# Tuning a nanobody against a Clp R domain

The nanobody covers a largely helical face of a Clp R domain-containing protein from Mycolicibacterium, where exposed leucines lie among arginines and a few acidic side chains.

Target: MAGDVSAHFSDDGRAAVAAATAAARDGSAAEVTSEHLLAGVLRHADQELRELLTPFGLTADTARRRCLPGRPGDPVVDAPAFSKRVKEILRLANLTARQDDGRIGCAGIFVALMLRRDSAVMAYLRDKAEVDRLTSAARALTQR

Starting nanobody: EVQLVESGGGLVQAGGSLRLSCVASGITFKNNLTAWYRQPPGNERDWVATIYGPKTASADSVKGRFTVSRDNAKNTLYLQMNSLEPEDTATYYCWDFKHDIWGQGTLVTVSS

Computed backbone of the complex, before any changes:
């Protein structure tokens, strides 16, 4: 399933997922988490997405710092698998992309993280109003 | 103009089942991405399941227990909830992606 989804990514979406996997590997994490995925998205976000997210503190640097390293003694994994949560998020991103006959890009993955209410993004937000505003604004970027 | 109205919530014992409905007016569910969310008491709204065309996605916490479906003739979205647990207690909302509109919610309380 995860391998078949790669055919539906735009270049920036593919780069984001690859960066997420690399971040997990470099940190010796057992799996690719939603924090790694967010870090990958923010690394490859275009200018409009970056400008939307920066006021909330959502930047590549802050997201990378929130990626937990592997524990001492954990197996070193060269190609860590996606967590169940990341698989959920990517399936949701695929459904939203197909609504618009589009491919999965950074904005689409970010929208899926927000629609999932994933803790990787919710940790940056103070209240329901911010969540609703950011979700709506990010969704608009997927429809440009 | 566009309205979503949920129903079917109530009090149920753990292990029980409920079916929630969401009736739309002003839009047709058939070709829209729509979803169920839930908000446990004192917590944030959380994603449950999404449907678009014949395809669905759901949160791992409800996978195998909850099924989202649609009846195009009645323009109604359903959430079938089986094997209910106390942590499923929440107000359940339906949501339409295209119009970014929410229903008013229906309360589900699961007692131990």
């Amino acid at each position: 399933m995860a391998g078949d989804v790669s055919a539906h990514f735009s270049d920036d979406g593919r780069a984001a997922v690859a960066a997420a996997t690399a971040a997990a590997r470099d940190g010796s994490a057992a799996e690719v988490t939603s924090e790694h995925l967010l870090a990958g998205v923010l690394r490859h976000a275009d200018q409009e997405l970056r400008e939307l997210l920066t006021p909330f503190g959502l930047t590549a640097d802050t997201a990378r710092r929130r990626c937990l390293p592997g524990r001492p003694g954990d197996p070193v994994v060269d190609a860590p698998a996606f967590s169940k949560r990341v698989k959920e998020i990517l399936r949701l991103a695929n459904l939203t992309a197909r609504q618009d006959d589009g491919r999965i890009g950074c904005a689409g993955i970010f929208v899926a993280l927000m629609l999932r209410r994933d803790s990787a993004v919710m940790a940056y937000l103070r209240d329901k109003a911010e969540v609703d505003r950011l979700t709506s604004a990010a969704r608009a970027l997927t429809q440009r | 103009e566009v309205q979503l109205v949920e129903s079917g919530g109530g009090l149920v014992q753990a292990g029980g089942s409920l079916r929630l409905s969401c009736v739309a007016s002003g839009i047709t569910f058939k070709n829209n991405l729509t979803a169920w969310y839930r908000q446990p008491p004192g917590n944030e709204r959380d994603w449950v399941a999404t449907i678009y065309g014949p395809k669905t996605a759901s949160a791992d916490s409800v996978k195998g227990r909850f099924t989202v479906s649609r009846d195009n003739a009645k323009n109604t979205l359903y959430l079938q909830m089986n094997s209910l647990e106390p942590e499923d207690t929440a107000t359940y909302y339906c949501w339409d992606f295209k119009h970014d509109i929410w229903g008013q919610g229906t309360l589900v309380t699961v007692s131990s």

Numbering runs sequentially along each chain, without an antibody scheme. All structures and effects on binding are computed predictions, not measurements. Each round makes one or more swaps in the template, the best design so far.

## Round 1: Position 59

The swap is alanine 59 to tryptophan, in CDR2, where alanine grazes target Glu88 and Arg116. Computed binding falls sharply, and the template stands. No reliable binding arrangement emerges, perhaps because the large ring lacks room.

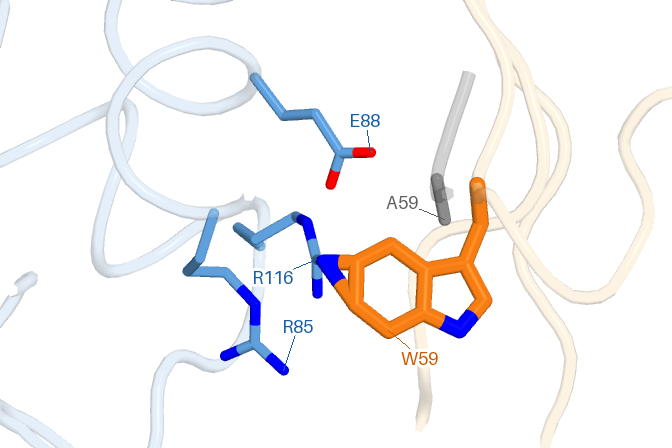
Alanine 59 (gray) to tryptophan (orange), with target Arg85, Glu88 and Arg116 (blue). The close-ups each come from a single predicted structure, whose polar contacts are dashed; the discussion ignores those that don't recur across predictions.

## Round 2: Position 57

Alanine 57 to valine alters a CDR2 residue that grazes target Arg91 and Leu95. This is expected to help greatly, and Val57 enters the template. Valine rests against both residues, so its two extra carbons probably fill a gap.

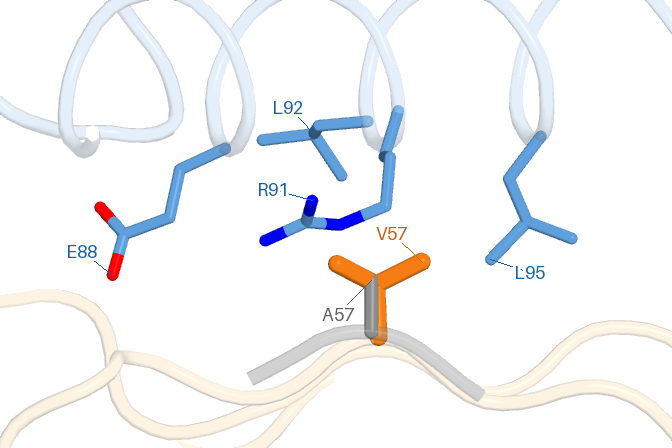
Alanine 57 to valine, with target Arg91, Leu92 and Leu95.

## Round 3: Position 97

Phenylalanine 97 to serine removes a CDR3 ring touching target Thr96, Val111, Leu115, Arg139 and Gln143. Computed binding goes up, and the swap is kept. Serine only brushes target Ser136 and Arg139, but binder Leu33 now reaches target Leu115 and Arg139. Removing the ring may let its neighbors settle closer.

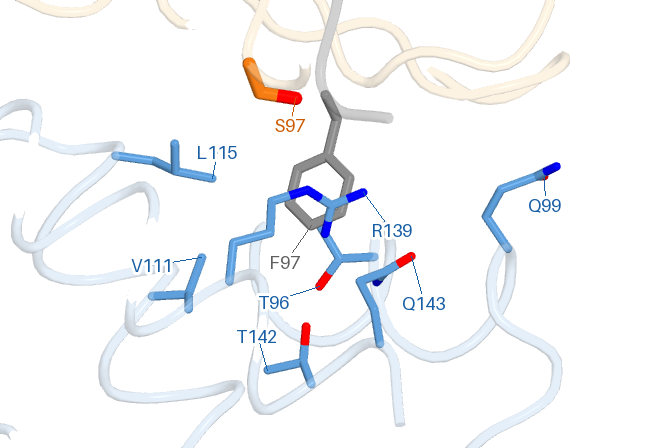
Phenylalanine 97 to serine, with target Thr96, Leu115 and Arg139.

## Round 4: Positions 52 and 55

CDR2 takes tyrosine 52 to valine and lysine 55 to asparagine. Tyrosine touches target Leu95, Thr96 and Gln99 and hydrogen-bonds to target Asp100 and Arg139; lysine lies on target Leu95, near Arg98. The pair is expected to hurt badly and is dropped. Asparagine hydrogen-bonds to target Arg98, but valine loses tyrosine's bonds, possibly the greater effect.

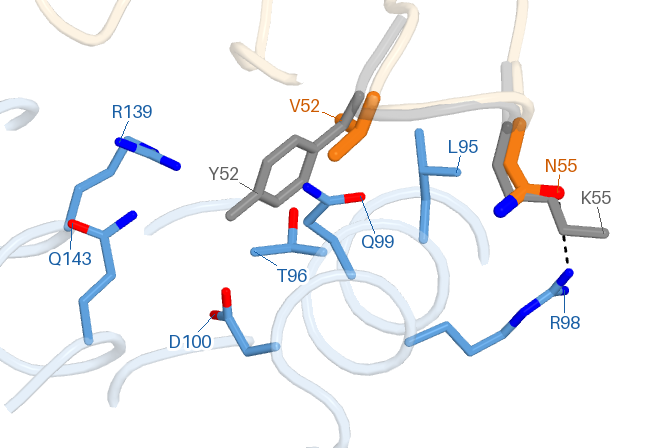
Tyrosine 52 to valine and lysine 55 to asparagine, with target Arg98, Asp100 and Arg139.

## Round 5: Position 52

Tyrosine 52 to tryptophan replaces the same hydrogen-bonding residue alone. Computed binding drops steeply, so tyrosine stays. Tryptophan lies against target Leu95, Arg98 and Gln99, which apparently cannot offset losing contact with target Thr96, Asp100 and Arg139.

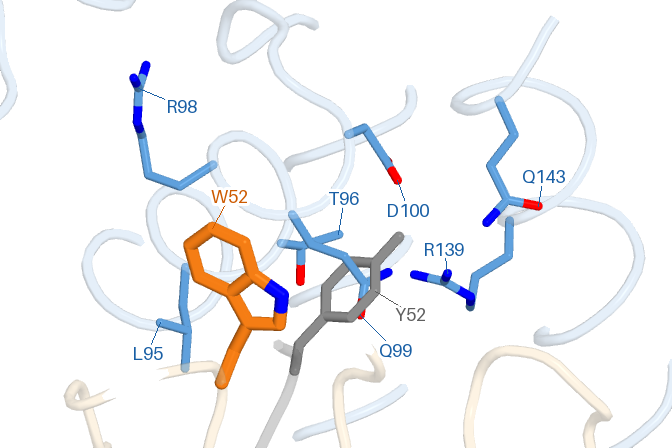
Tyrosine 52 to tryptophan, with target Leu95, Gln99 and Arg139.

## Round 6: Positions 52 and 97

Tyrosine 52 to leucine accompanies serine 97 to glutamine. Tyrosine bonds to target Asp100 and Arg139, while serine skims target Ser136 and Arg139. Computed binding rises, and both swaps join the template. Leucine makes little contact, but glutamine hydrogen-bonds to Ser136 and Arg139. It may take over tyrosine's polar role, although neither swap is isolated.

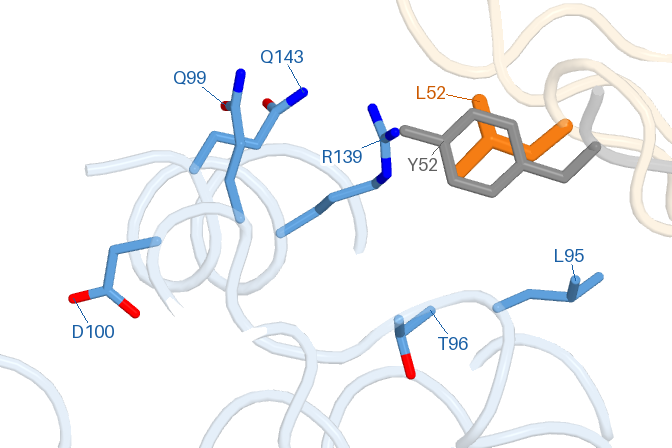
Tyrosine 52 to leucine, with target Leu95, Asp100 and Arg139.

## Round 7: Positions 50 and 58

The swaps are threonine 50 to histidine and serine 58 to threonine, both in CDR2. Thr50 sits on target Leu92 and Leu95; Ser58 grazes target Arg91. A large loss in computed binding leaves the template unchanged. The nanobody cannot be placed reliably. Histidine may crowd the leucines, but either swap could be responsible.

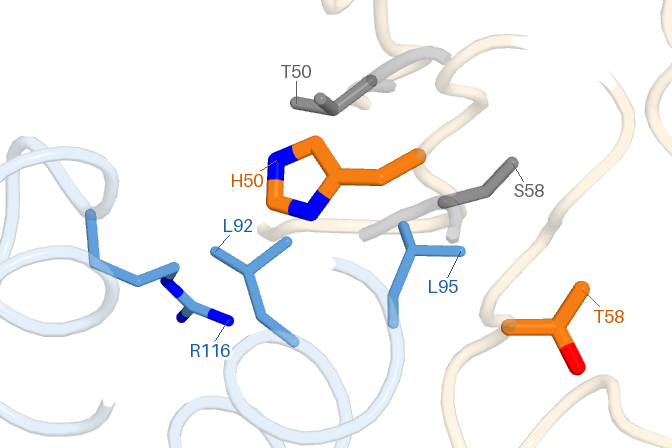
Threonine 50 to histidine and serine 58 to threonine, with target Leu92, Leu95 and Arg116.

## Round 8: Position 33

Leucine 33 to tryptophan enlarges a CDR1 residue resting on target Leu115 and Arg139. It is expected to hurt severely and is discarded. No dependable complex is predicted, suggesting that this spot cannot hold so much bulk.

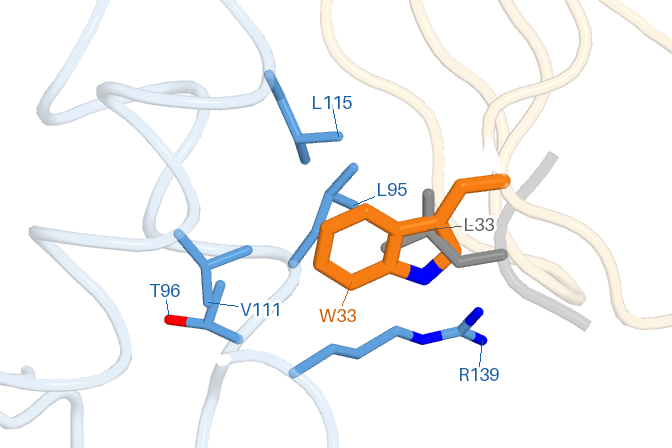
Leucine 33 to tryptophan, with target Val111, Leu115 and Arg139.

## Round 9: Positions 33 and 55

Leucine 33 to tyrosine comes with lysine 55 to glutamate. Leucine touches target Leu115 and Arg139, and lysine touches target Leu95. Computed binding goes far down, and neither is kept. Glutamate forms a salt bridge with target Arg98, and tyrosine meets target Leu92, Thr96 and Leu115. However, binder Gln97 loses its hydrogen bond to target Arg139, which may outweigh these gains.

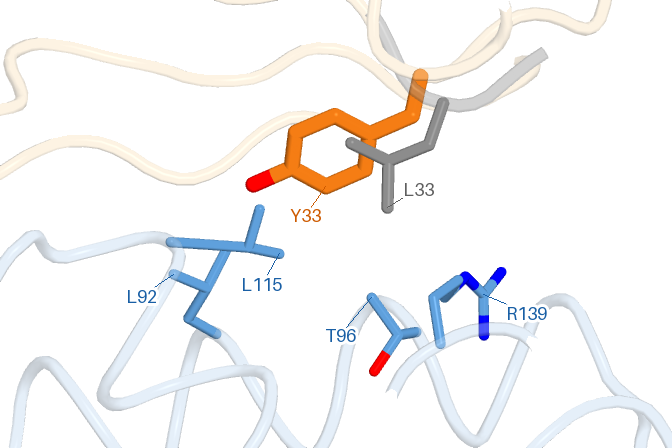
Leucine 33 to tyrosine, with target Leu92, Thr96, Leu115 and Arg139.

## Round 10: Position 58

Serine 58 to glycine trims a residue in marginal contact with target Arg91. Computed binding holds about level, and the template stays. Glycine is just as marginal, so the serine side chain probably contributes little.

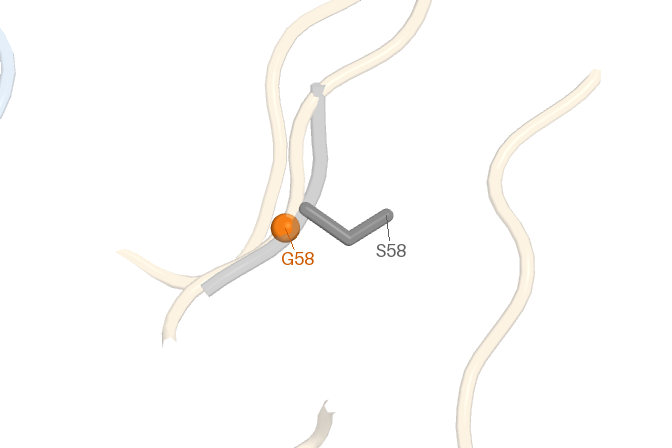
Serine 58 to glycine, with no target residue near enough to draw.

## Round 11: Position 59

Alanine 59 to glycine removes a methyl group beside target Glu88. Little change in binding is expected, and alanine remains. Glycine still brushes Glu88. Together with round 1, this suggests that smallness matters more here than the methyl itself.

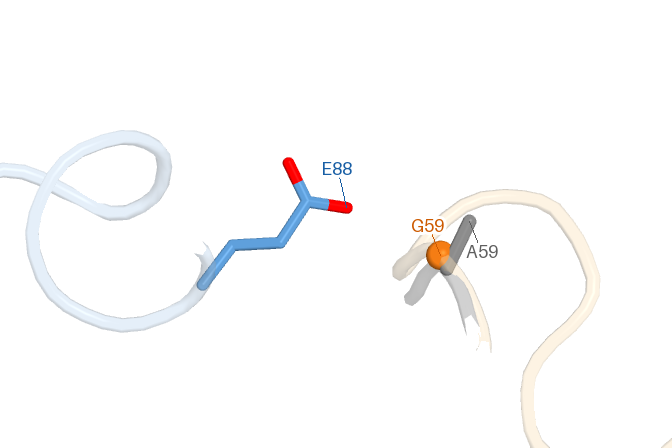
Alanine 59 to glycine, with target Glu88.

## Round 12: Positions 58 and 95

Serine 58 to tyrosine is paired with tryptophan 95 to phenylalanine, in CDR3. Serine grazes target Arg91, and tryptophan rests on target Leu115. Computed binding hardly moves, so the template holds. Tyrosine merely skims target Glu88 and Arg91, while phenylalanine contacts target Asp132 instead of Leu115. Both may be tolerated, or their effects may cancel.

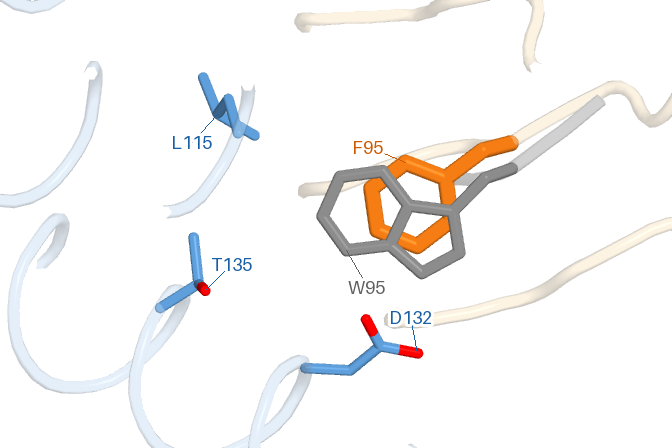
Tryptophan 95 to phenylalanine, with target Leu115, Asp132 and Thr135.

## Round 13: Positions 55 and 58

Lysine 55 to valine and serine 58 to proline replace residues that touch target Leu95 and graze target Arg91, respectively. Computed binding plunges, and the pair is rejected. No trustworthy arrangement is found, so contacts offer no explanation. Proline's rigid backbone could distort CDR2, though valine may share the blame.

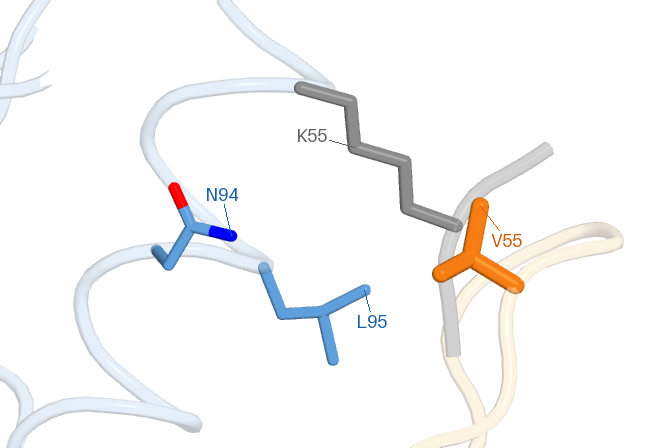
Lysine 55 to valine, with target Asn94 and Leu95.

## Round 14: Position 52

Leucine 52 to phenylalanine puts a ring where leucine lightly touches target Leu95 and Arg139. The swap is expected to hurt greatly, and leucine stays. Phenylalanine presses against target Leu95, Thr96 and Gln99, so more contact need not help. Like valine and tryptophan, it misses target Arg139, though the contacts do not settle the cause.

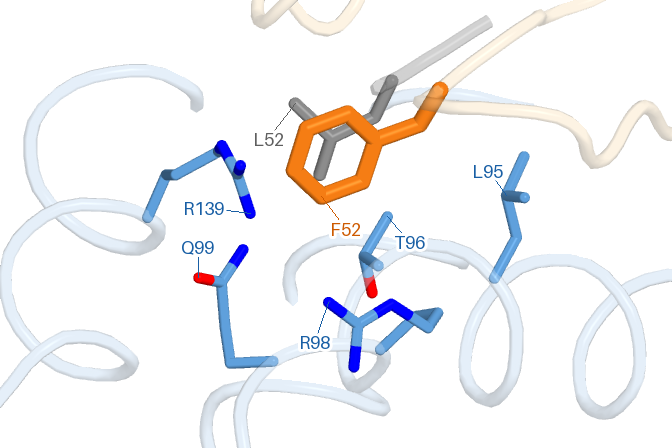
Leucine 52 to phenylalanine, with target Leu95, Thr96, Gln99 and Arg139.

## Round 15: Positions 50 and 55

Threonine 50 to isoleucine joins lysine 55 to arginine. Both old residues touch target Leu95, and threonine also meets target Leu92. Computed binding goes down, and both swaps are dropped. Isoleucine additionally reaches target Leu115, while arginine lies against target Arg98. Charge repulsion or the loss of threonine's hydroxyl could explain the decline.

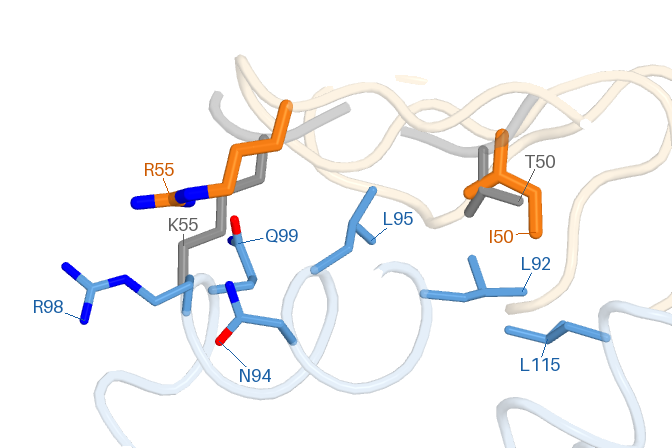
Threonine 50 to isoleucine and lysine 55 to arginine, with target Leu92, Leu95, Arg98 and Leu115.

## Round 16: Positions 95 and 100

CDR3 takes tryptophan 95 to arginine and aspartate 100 to leucine. The old residues touch target Leu115 and Asp132, respectively. The combination is expected to hurt and is set aside. Arginine forms a salt bridge with target Asp132 but approaches target Arg117; leucine meets target Thr135 and Ser136. Binder Leu33 changes partners and binder Asp46 loses its salt bridge to target Arg116, so the cost may be spread across the interface.

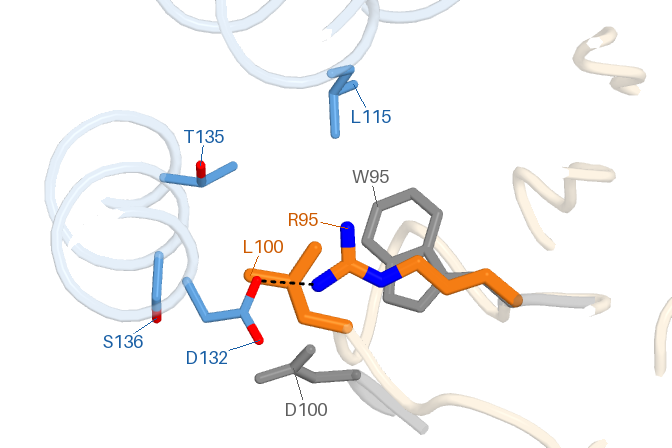
Tryptophan 95 to arginine and aspartate 100 to leucine, with target Leu115, Asp132 and Ser136, the old binder overlaid on the new pose.

## Round 17: Position 50

Threonine 50 to aspartate changes the residue lying on target Leu92 and Leu95. Computed binding falls heavily, and threonine is retained. Aspartate forms a salt bridge with target Arg116, but the nanobody shifts, and its Tyr37 loses a hydrogen bond to the backbone of target Leu115. A charge probably suits this hydrophobic patch poorly.

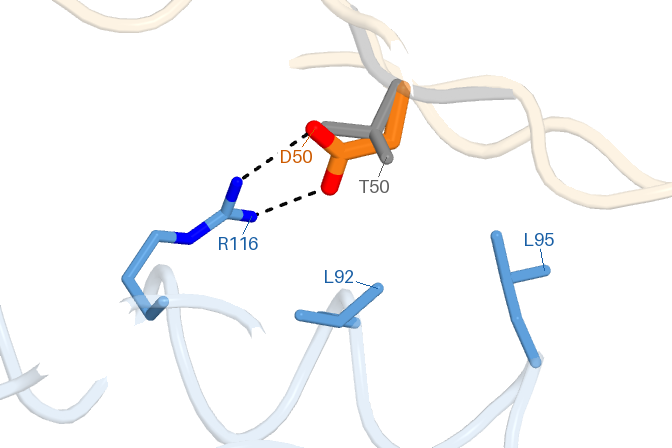
Threonine 50 to aspartate, with target Leu92, Leu95 and Arg116, the old binder overlaid on the new pose.

## What the target wants

The best design is the template from round 6, with predicted binding far above that of the start. Its net changes are tyrosine 52 to leucine, alanine 57 to valine and phenylalanine 97 to glutamine.

Final nanobody: EVQLVESGGGLVQAGGSLRLSCVASGITFKNNLTAWYRQPPGNERDWVATILGPKTVSADSVKGRFTVSRDNAKNTLYLQMNSLEPEDTATYYCWDQKHDIWGQGTLVTVSS

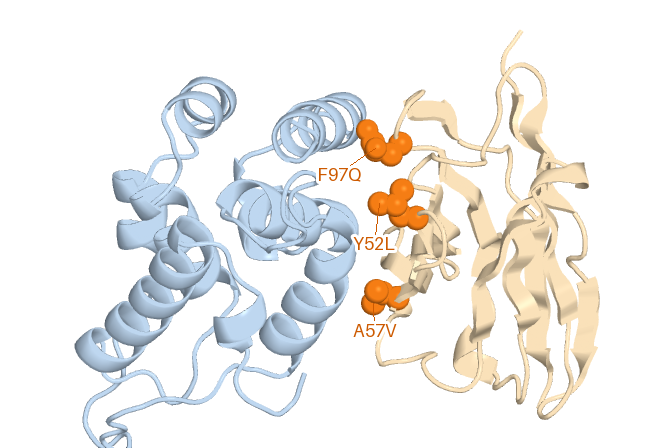
The final complex, target pale blue and binder pale orange, with changed side chains as orange spheres.

The predictions favor modest, uncharged side chains over the target's leucines: binder Val57 and Thr50 on Leu92 and Leu95, and binder Leu33 on Leu115. Near target Ser136 and Arg139, they favor a polar residue at 97, best as glutamine paired with Leu52.

The framework also carries the modelled interface. Binder Tyr37 bonds to the target backbone, Trp47 covers target Leu92, and Asp46 pairs with target Arg116, though none was varied. Position 58 appears to tolerate glycine or tyrosine, and 59 is best kept small.

The predictions argue against aromatic rings at 33, phenylalanine or tryptophan at 52, and a negative charge at 50. They also caution against gaining a salt bridge at the expense of existing packing and hydrogen bonds.